Design review: a 63-residue minibinder against an acyl-CoA dehydrogenase from Mycolicibacterium

The target is an acyl-CoA dehydrogenase from Mycolicibacterium, and the sequence used may be one domain of it. Enzymes of this family are flavoproteins best known for oxidizing fatty acyl-CoA molecules. Every structure and every outcome described here was computed, and none was measured.

Target sequence: MAVLVDVAADAPGLTVTEQPVLDETRRLATVTAAGVEVDTDAVWHFDGDSDAGMRALTERAALAVACDSLGVAQAMLDTTVSYTGVRQQFGRPIGSFQAVKHACADMLVTISVARQLVSAAIGKPEPRAVSMAKSYATETAVAVAGKAMQLHGGIGYTWESGLHVYLKRAALNRSLYGSPAEHRARIAQRYR

Starting design: SDDADLVYIRKDGSVGFYVLPLKDIEKLAKKSVVFDVKNVVAGPADDEIEELIKELAKKNKFS

A model of the two together, with the target as the first chain:
């Protein structure tokens, strides 16, 4: 049986280690609970089948993370296009070189596919559609953020760029509410 | 699913809504529930998930 609890920030035994973020309105943290006590009166129980309730919550959470990863990927592409349009090497913006144009086009294509899968899952939120959106969008965000850092060169790893925060967020989103491998297994289970 | 993989951190730093598989009904008969969770990543708060929880679940009314 699955239950839900709400834990105060100062609860004894609760440790919250926040992750650095650029968007201070969206927080991420690692949480450890060691012997945290909650009154039984404050525990939430599902009204019906707890497995069905858990699936509904997990699917909504996975879709929300997919949307967040799509936003991270888009931000990384936008930042990369802006940077490569200003940064010069060999007397011209690095965005004028064919290899850089090709890399940005590839990023755009994968983001466009992720956007279509997320939009489809929002319109018809069934388990397969959510798993496709979650796995693809979170993998896209990691790949795009990694490429963005590569195209920024040495400054991509500096505090001033902030790119490493986006990459870390993309990686954390990939593990939240089911990894890509777990979602692919769910899709295969439903194939029959 | 994982034991505590529906965990949120709110803007004020409070942590909301652990999703725990509670396999031992004996824990619910006690005055309080004590639990351990290790290294769970808490995602950003989502109003839609919190509203869905209120739709699907109720707080325990002790009999």
């Amino acid at each position: 049986m699955a239950v839900l609890v709400d834990v105060a920030a100062d609860a004894p035994g609760l440790t919250v280690t926040e992750q650095p973020v650029l968007d201070e309105t969206r927080r991420l943290a690692t949480v450890t609970a060691a012997g945290v006590e909650v009154d039984t009166d404050a525990v939430w129980h599902f009204d019906g089948d707890s497995d069905a309730g858990m699936r509904a919550l997990t699917e909504r959470a996975a879709l929300a993370v997919a949307c967040d990863s799509l936003g991270v990927a888009q931000a990384m592409l936008d930042t990369t296009v802006s940077y490569t349009g200003v940064r010069q090497q060999f007397g011209r913006p690095i965005g004028s070189f064919q290899a850089v144009k090709h890399a940005c086009a590839d990023m755009l294509v994968t983001i466009s596919v992720a956007r279509q899968l997320v939009s489809a899952a929002i319109g018809k939120p069934e388990p397969r559609a959510v798993s496709m959106a979650k796995s693809y969008a979170t993998e896209t965000a990691v790949a795009v953020a990694g490429k963005a850092m590569q195209l920024h060169g040495g400054i991509g790893y500096t505090w001033e760029s902030g790119l490493h925060v986006y990459l870390k967020r993309a990686a954390l989103n990939r593990s939240l509410y089911g990894s890509p491998a777990e979602h692919r297994a769910r899709i295969a289970q439903r194939y029959r | 699913s994982d034991d505590a993989d529906l965990v949120y951190i709110r803007k004020d730093g409070s942590v909301g809504f652990y999703v725990l598989p509670l396999k031992d009904i004996e824990k619910l008969a006690k005055k309080s529930v004590v639990f351990d969770v290790k290294n769970v990543v808490a995602g950003p708060a989502d109003d839609e998930i919190e509203e869905l929880i209120k739709e699907l679940a109720k707080k325990n009314k002790f009999s």

The site on the target combines strands and a helix. Its first strand runs from about Ala2 to Ala8, a second from Leu28 to Asp39, and a short third from Val43 to Phe46. Beside them lies a helix that includes Gly53, Leu57, Arg60 and Ala61, with Leu172, Leu176 and Tyr177 at one edge. Much of the surface is greasy, but it also carries charge: Asp6, Glu18, Glu37 and Asp47 are negative, while Arg26, Arg27 and Arg60 are positive.

In the starting model, the binder's strand 2 (around Val15 to Leu20) paired with the target's first strand, and its strand 4 (around Lys31 to Ala42) paired with the second. The binder's helix 1 lay against the target's helix, and its strand 5 ran near Trp44 and His45. This was the first working design.

Trial 1. The swap was Lys58Glu, in the binder's strand 5. It was predicted to bind worse than the working design, which stayed unchanged. Lys58 had paired through its backbone with the target's His45 and formed a salt bridge with Asp47. The model of the variant was too uncertain to say what Glu58 touched. A likely reason is charge: Glu would set a negative group near the negative Asp47.

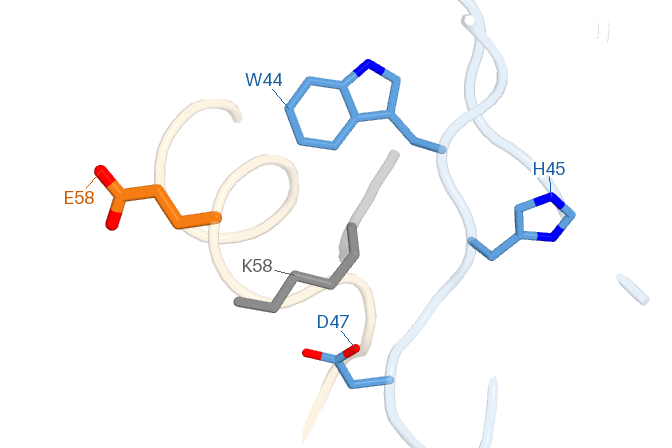
Lys58Glu, with the variant laid onto the earlier design's pose, near target residues Trp44, His45 and Asp47; the old side chain is gray, the new one orange and the target's residues blue. Dashes in these pictures mark polar contacts in a single prediction; a bond that most other predictions lack is treated as absent in the text.

Trial 2. The swap was Phe17His, in strand 2 of the binder. The variant ranked worse in silico and was not carried forward. Phe17 had paired by backbone with the target's Val5, while its ring rested on Trp44. Again the model gave no dependable placement for the new residue. Histidine is smaller and more polar than phenylalanine, which probably suits a greasy neighbor like Trp44 less well.

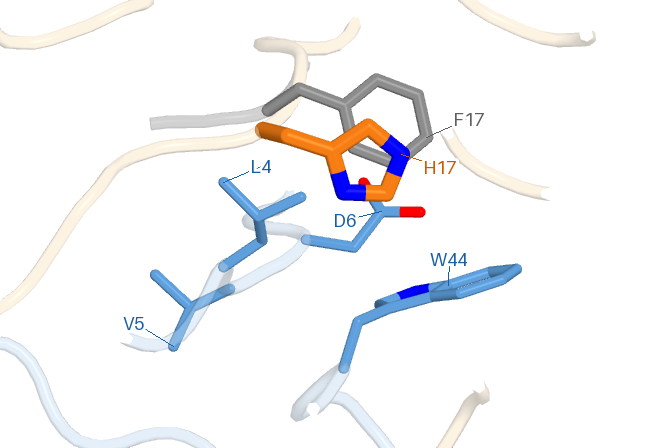
Phe17His, with target residues Leu4, Val5, Asp6 and Trp44.

Trial 3. Three swaps came together: Ile9Arg in strand 1, and Gly16Phe and Tyr18Phe in strand 2. The trio outperformed the working design in silico and replaced it. Ile9 had touched the target's Glu18 and Arg27; Arg9 formed a salt bridge with Glu18. Gly16 had only grazed Val5 and Asp6, whereas Phe16 paired by backbone with Val7 and lay against Ala9, Leu14, Val16 and Val31. Tyr18 had made only slight contacts; Phe18 paired by backbone with Val5 and covered Val7, Leu14 and Val31. Some backbone bonds were lost nearby, including those from the binder's Val7 to Tyr177 and from Arg10 to Arg27. Added greasy surface and a matched charge may both have helped, but this trial cannot divide the credit.

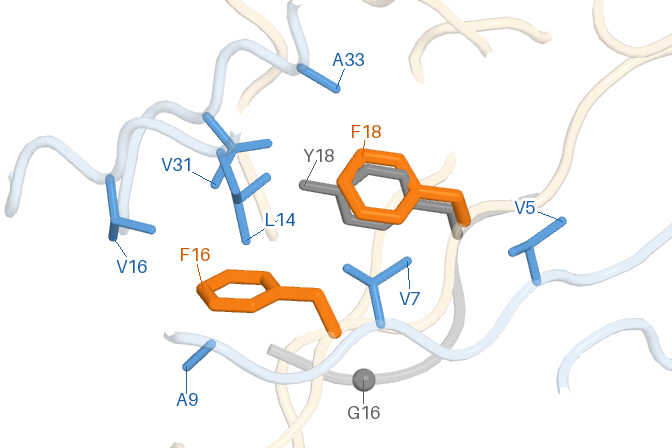
Tyr18Phe and Gly16Phe, with target residues Val5, Val7, Ala9, Leu14, Val16, Val31 and Ala33.

Trial 4. The swap was Gly43Gln, near the end of strand 4. It was predicted to bind better and became part of the working design. Gly43 had come close to the target's Leu28 and Tyr177 without a firm contact. Gln43 formed a hydrogen bond to Tyr177 and lay against it, though the binder's Asn60 lost its contact with His45. The probable gain is a polar side chain where glycine had none.

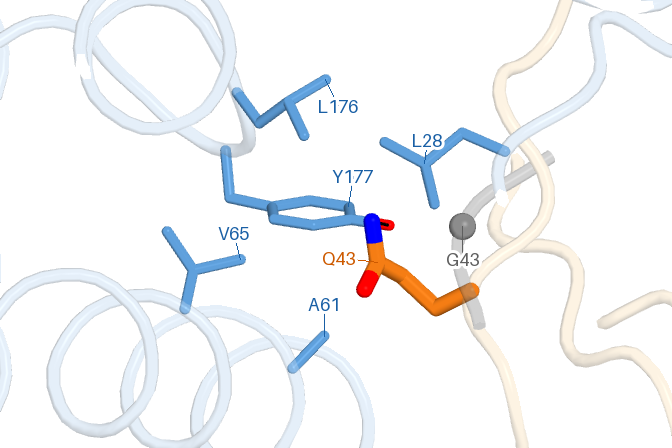
Gly43Gln, with target residues Leu28, Ala61, Val65, Leu176 and Tyr177.

Trial 5. The swap was Leu22Lys, in the loop after strand 2. It ranked about level with the working design, which was kept. Leu22 had paired by backbone with the target's Met1 and touched Met1 and Val3. Lys22 had no lasting contact with the target, while the binder's Phe35 gained one with Val5. The loss at position 22 seems to have cost little, and the contacts do not settle why.

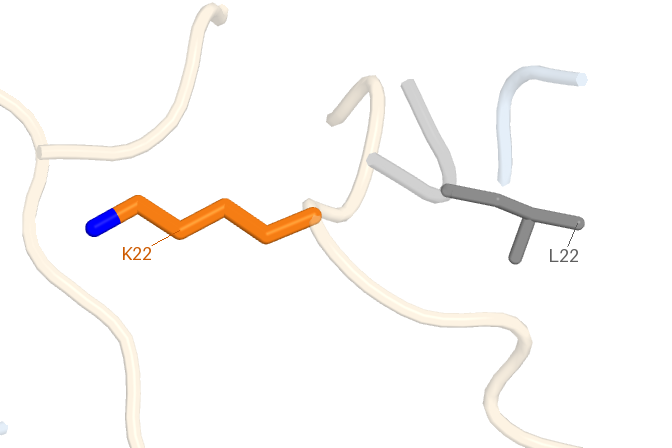
Leu22Lys, with the old binder laid onto the new pose; no target residue is close enough to be drawn.

Trial 6. Three swaps were combined at the start of strand 2: Ser14His, Val15Ile and Phe16Thr. Together they underperformed in silico, so the working design stood. Ser14 had paired by backbone with the target's Ala9; His14 instead lay against Asp6, Val7 and Ala8. Val15 had touched Asp6, but Ile15 paired with Val7 and met Leu14, Val16 and Val31, much as Phe16 had done before. Thr16 was left touching Leu4 and hydrogen-bonded to Asp6. Phe18 also lost its backbone pairing with Val5. The whole segment was rearranged, so no single swap can be blamed.

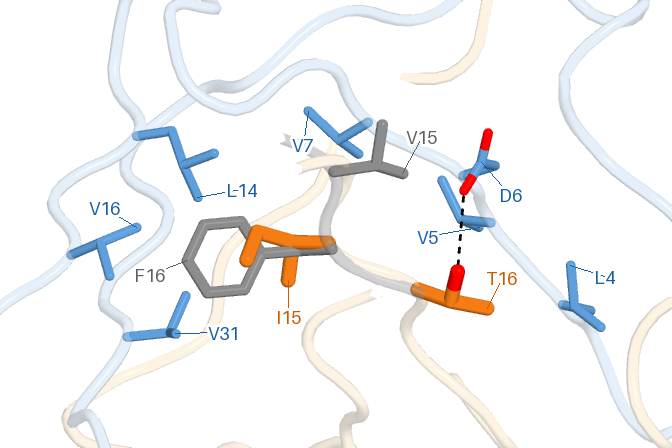
Phe16Thr and Val15Ile, with target residues Leu4, Val5, Asp6, Val7, Leu14, Val16 and Val31.

Trial 7. The swap was Phe16Val, alone. It was expected to hurt binding and was not adopted. Phe16 had paired with the target's Val7 and covered Ala9, Leu14, Val16 and Val31; Val16 of the binder reached only Leu4. Arg10 gained a salt bridge with Asp6, yet the prediction still fell. Valine is greasy too, so the smaller size of its side chain is the likely drawback. This single swap supports Phe at position 16 over Val.

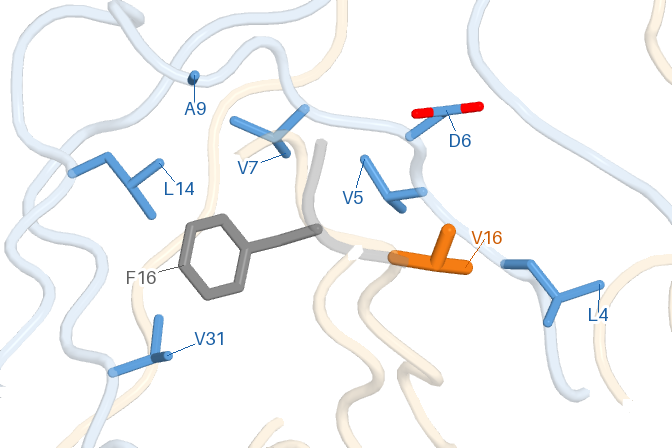
Phe16Val, with target residues Leu4, Val5, Asp6, Val7, Ala9, Leu14 and Val31.

Trial 8. The swap was Val34Arg, in strand 4. The variant ranked better and became the working design. Val34 had rested on the target's Gly35 and Glu37, while Arg34 touched only Gly35, and Leu52 lost its contact with Arg60. The contacts alone therefore do not explain the gain. A positive charge in the neighborhood of Glu37 may be favorable, although no salt bridge was modelled.

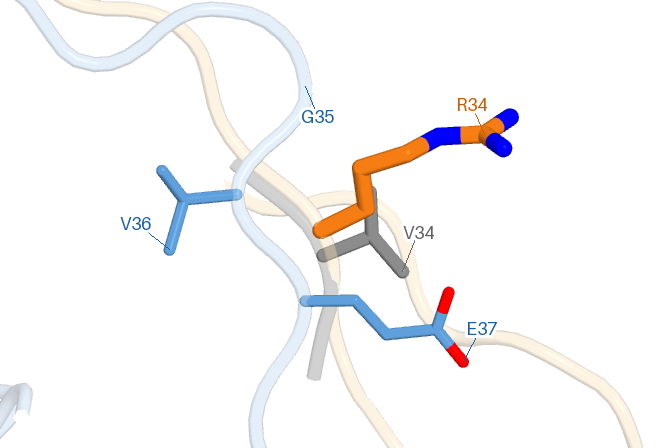
Val34Arg, with target residues Gly35, Val36 and Glu37.

Trial 9. The swap was Ser32Thr, also in strand 4. It made no clear difference to predicted binding, and the working design was retained. Ser32 had hydrogen-bonded to the target's Glu37 and rested on it. Thr32 came only lightly near Val38, Asp39 and Thr40. Meanwhile Arg34 picked up a contact with Glu37, which may have offset the loss.

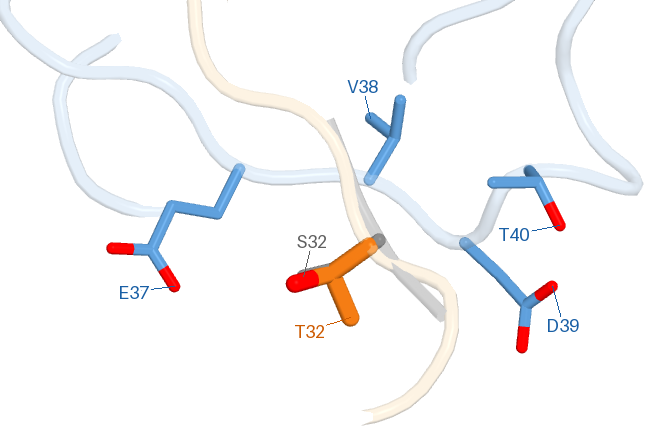
Ser32Thr, with target residues Glu37, Val38, Asp39 and Thr40.

Trial 10. The swap was Leu20Tyr, at the end of strand 2. It was predicted to bind worse and was dropped. Leu20 had paired by backbone with the target's Val3. Tyr20 lay against Met1 and Ala2 and formed a hydrogen bond to Asp51, but the binder's Tyr8 lost its contacts with Leu57 and Ala61, and Ser14 lost its pairing with Ala9. The larger side chain may have disturbed the fit more than its new bond repaid.

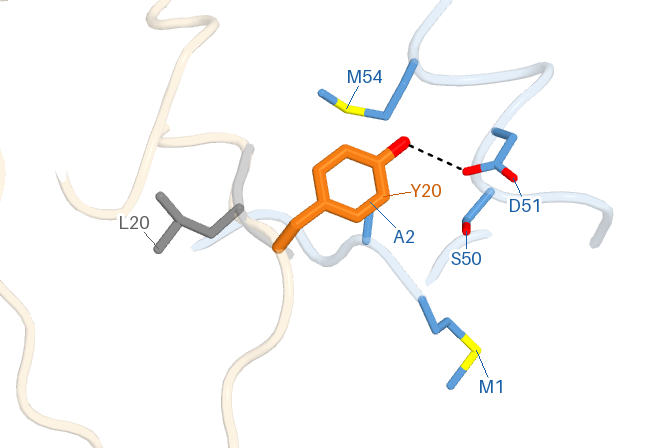
Leu20Tyr, with the old binder laid onto the new pose, near target residues Met1, Ala2, Ser50, Asp51 and Met54.

Trial 11. The swap was Ile49Gln, in helix 1. It underperformed the working design in silico and went no further. Both Ile49 and Gln49 lay against the target's Arg60, so the direct contact looked unchanged. Elsewhere, Leu22 came away from Val3 and Ile53 from Trp44. Replacing a greasy side chain with a polar one is a plausible cause.

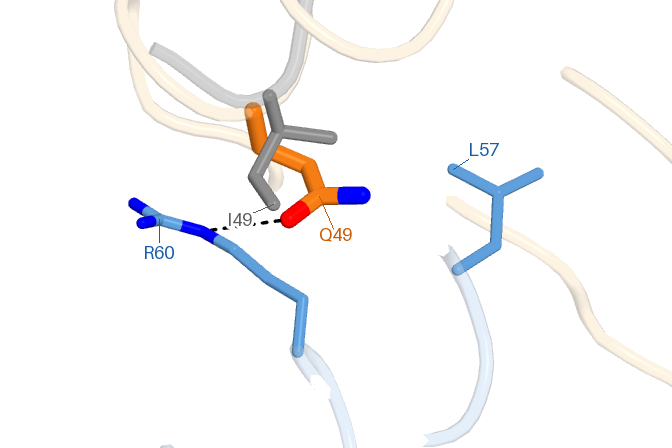
Ile49Gln, with target residues Leu57 and Arg60.

Trial 12. Three swaps were made in and beside strand 2: Ser14Pro, Val15Ile and Leu20Ile. The set ranked worse, leaving the working design in place. All three positions kept their earlier contacts: 14 still paired with the target's Ala9, 15 still touched Asp6, and 20 still paired with Val3. Small losses appeared around them, as Phe16 left Leu14, Phe17 left Asp6 and Leu22 left Val3. These do not clearly explain the result, and the swaps cannot be separated.

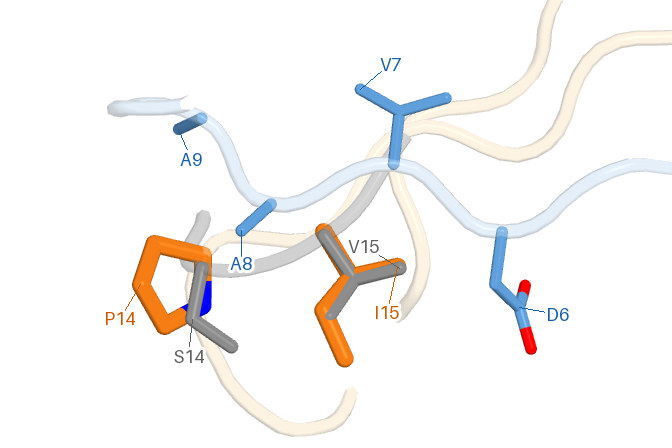
Val15Ile and Ser14Pro, with target residues Asp6, Val7, Ala8 and Ala9.

Trial 13. The swap was Lys59Leu, in strand 5. It was predicted to bind far worse, and the working design was kept. Lys59 had formed a salt bridge with the target's Asp6 and rested on Trp44. Leu59 made no stable contact, and Phe17 and Val19 both lost theirs with Leu4. The missing positive charge opposite Asp6 is the likeliest reason.

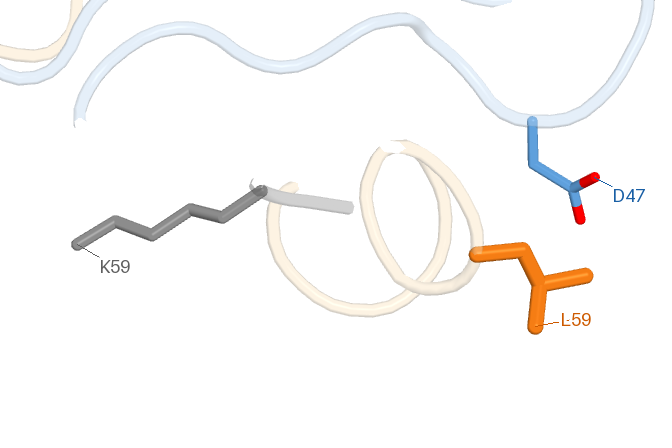
Lys59Leu, with the old binder laid onto the new pose, near target residue Asp47.

Trial 14. The swap was Gln43Gly, restoring the starting residue. It ranked worse than the working design, so Gln43 remained. The hydrogen bond to the target's Tyr177 disappeared, leaving only a slight approach, and Tyr8 lost its bond to the backbone of Ala61. This agrees with trial 4: the polar side chain appears to be useful here.

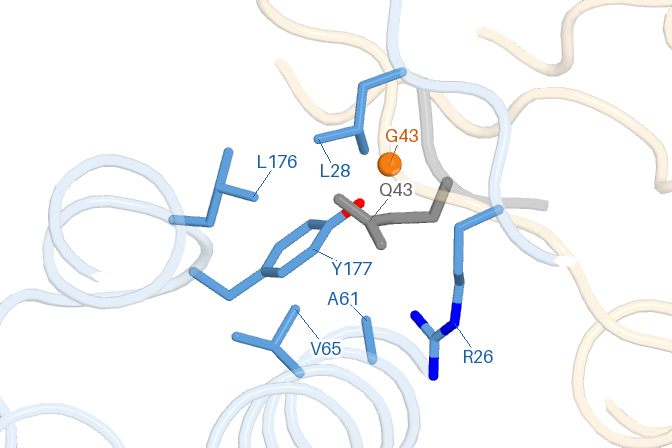
Gln43Gly, with target residues Arg26, Leu28, Ala61, Val65, Leu176 and Tyr177.

Trial 15. Three swaps were joined: Ser32Tyr and Ala42Gly in strand 4, and Phe62Asn near the end of the chain. The combination was expected to hurt binding badly and was rejected. Ser32 had bonded to the target's Glu37, whereas Tyr32 lay against Asp39. Gly42 kept the backbone pairing with Ala29, and position 62 had no firm contact before or after. Since Ser32Thr also gave up the Glu37 bond at little cost, that loss alone is a poor explanation. The share of each swap is unknown.

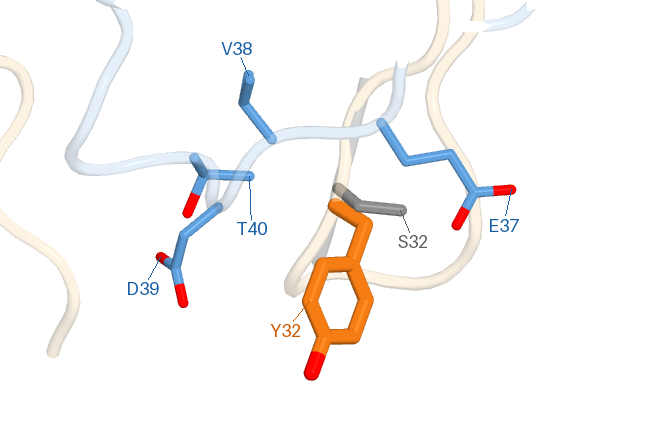
Ser32Tyr, with target residues Glu37, Val38, Asp39 and Thr40.

Trial 16. The swap was Val40Ile, in the middle of strand 4. It scarcely changed the predicted binding, and Val40 stayed. Either residue paired by backbone with the target's Val31. The two side chains are alike in character and close in size, which fits the even result.

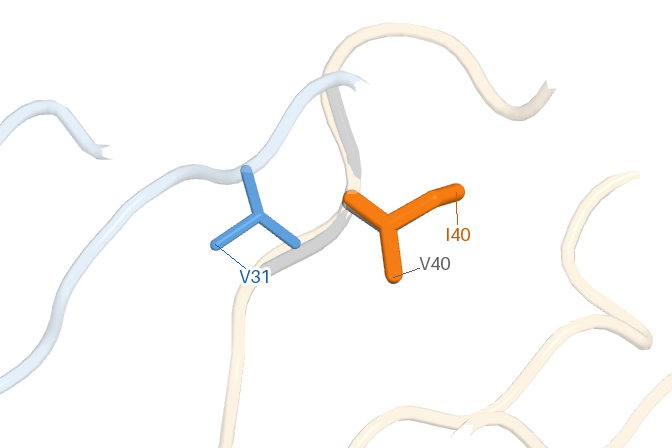
Val40Ile, with target residue Val31.

Trial 17. The swap was Leu22Asp. It was predicted to bind worse and was not carried forward. Asp22, like Lys22 earlier, lost the pairing with the target's Met1 and the contacts with Met1 and Val3. Tyr8 also left Leu57 and Ala61. Because lysine lost the same local contacts without a clear penalty, the negative charge may be what suits this place poorly.

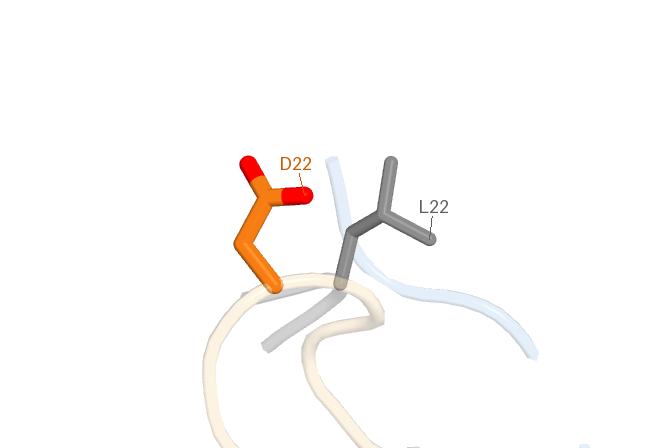
Leu22Asp, with the old binder laid onto the new pose; no target residue is close enough to be drawn.

Trial 18. The swap was Leu22Met. It ranked on a par with the working design, which did not change. Met22 kept the backbone pairing with the target's Met1 and the contacts with Met1 and Val3. One greasy side chain simply stood in for another.

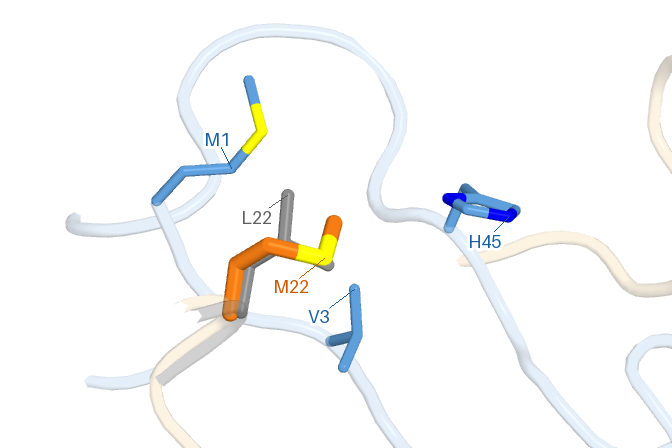
Leu22Met, with target residues Met1, Val3 and His45.

The overall best was the working design from trial 8. It carries Ile9Arg, Gly16Phe, Tyr18Phe, Val34Arg and Gly43Gln, and was predicted to bind far better than the starting design.

Final design: SDDADLVYRRKDGSVFFFVLPLKDIEKLAKKSVRFDVKNVVAQPADDEIEELIKELAKKNKFS

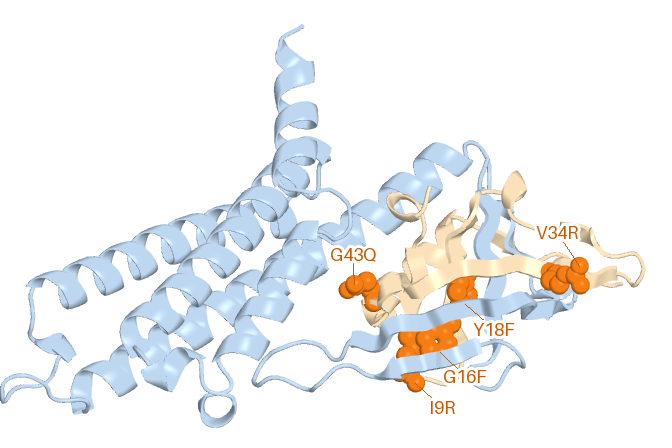
The whole final complex, with the target in pale blue, the binder in pale orange and the side chains that differ from the start as orange spheres.

What this target wants from a binder, as far as the predictions show, is greasy cover over its strands with charges matched around them. They favor Phe at position 16, against the target's Leu14, Val16 and Val31; Val there ranked worse. Phe17 is preferred to His beside Leu4 and Trp44. Phe18 and Arg9 arrived with Phe16, so their own value remains unproven.

Strand 5 calls for positive charge: Lys59 faces Asp6, and Lys58 lies near Asp47. The predictions advise against Leu at 59 and Glu at 58. They also favor Arg34 near Glu37, for reasons the contacts leave open, and Gln43 beside Tyr177, supported by swaps in both directions.

In the helix, Ile49 is preferred to Gln against Arg60. At position 20, Leu is favored over the bulkier Tyr. Position 22 tolerates Leu, Met or Lys, but Asp is best avoided. Position 40 accepts Val or Ile, and position 32 accepts Ser or Thr. The combined changes at 14 and 15, and the set containing Ser32Tyr, ranked worse, but each would need testing alone before any one is ruled out.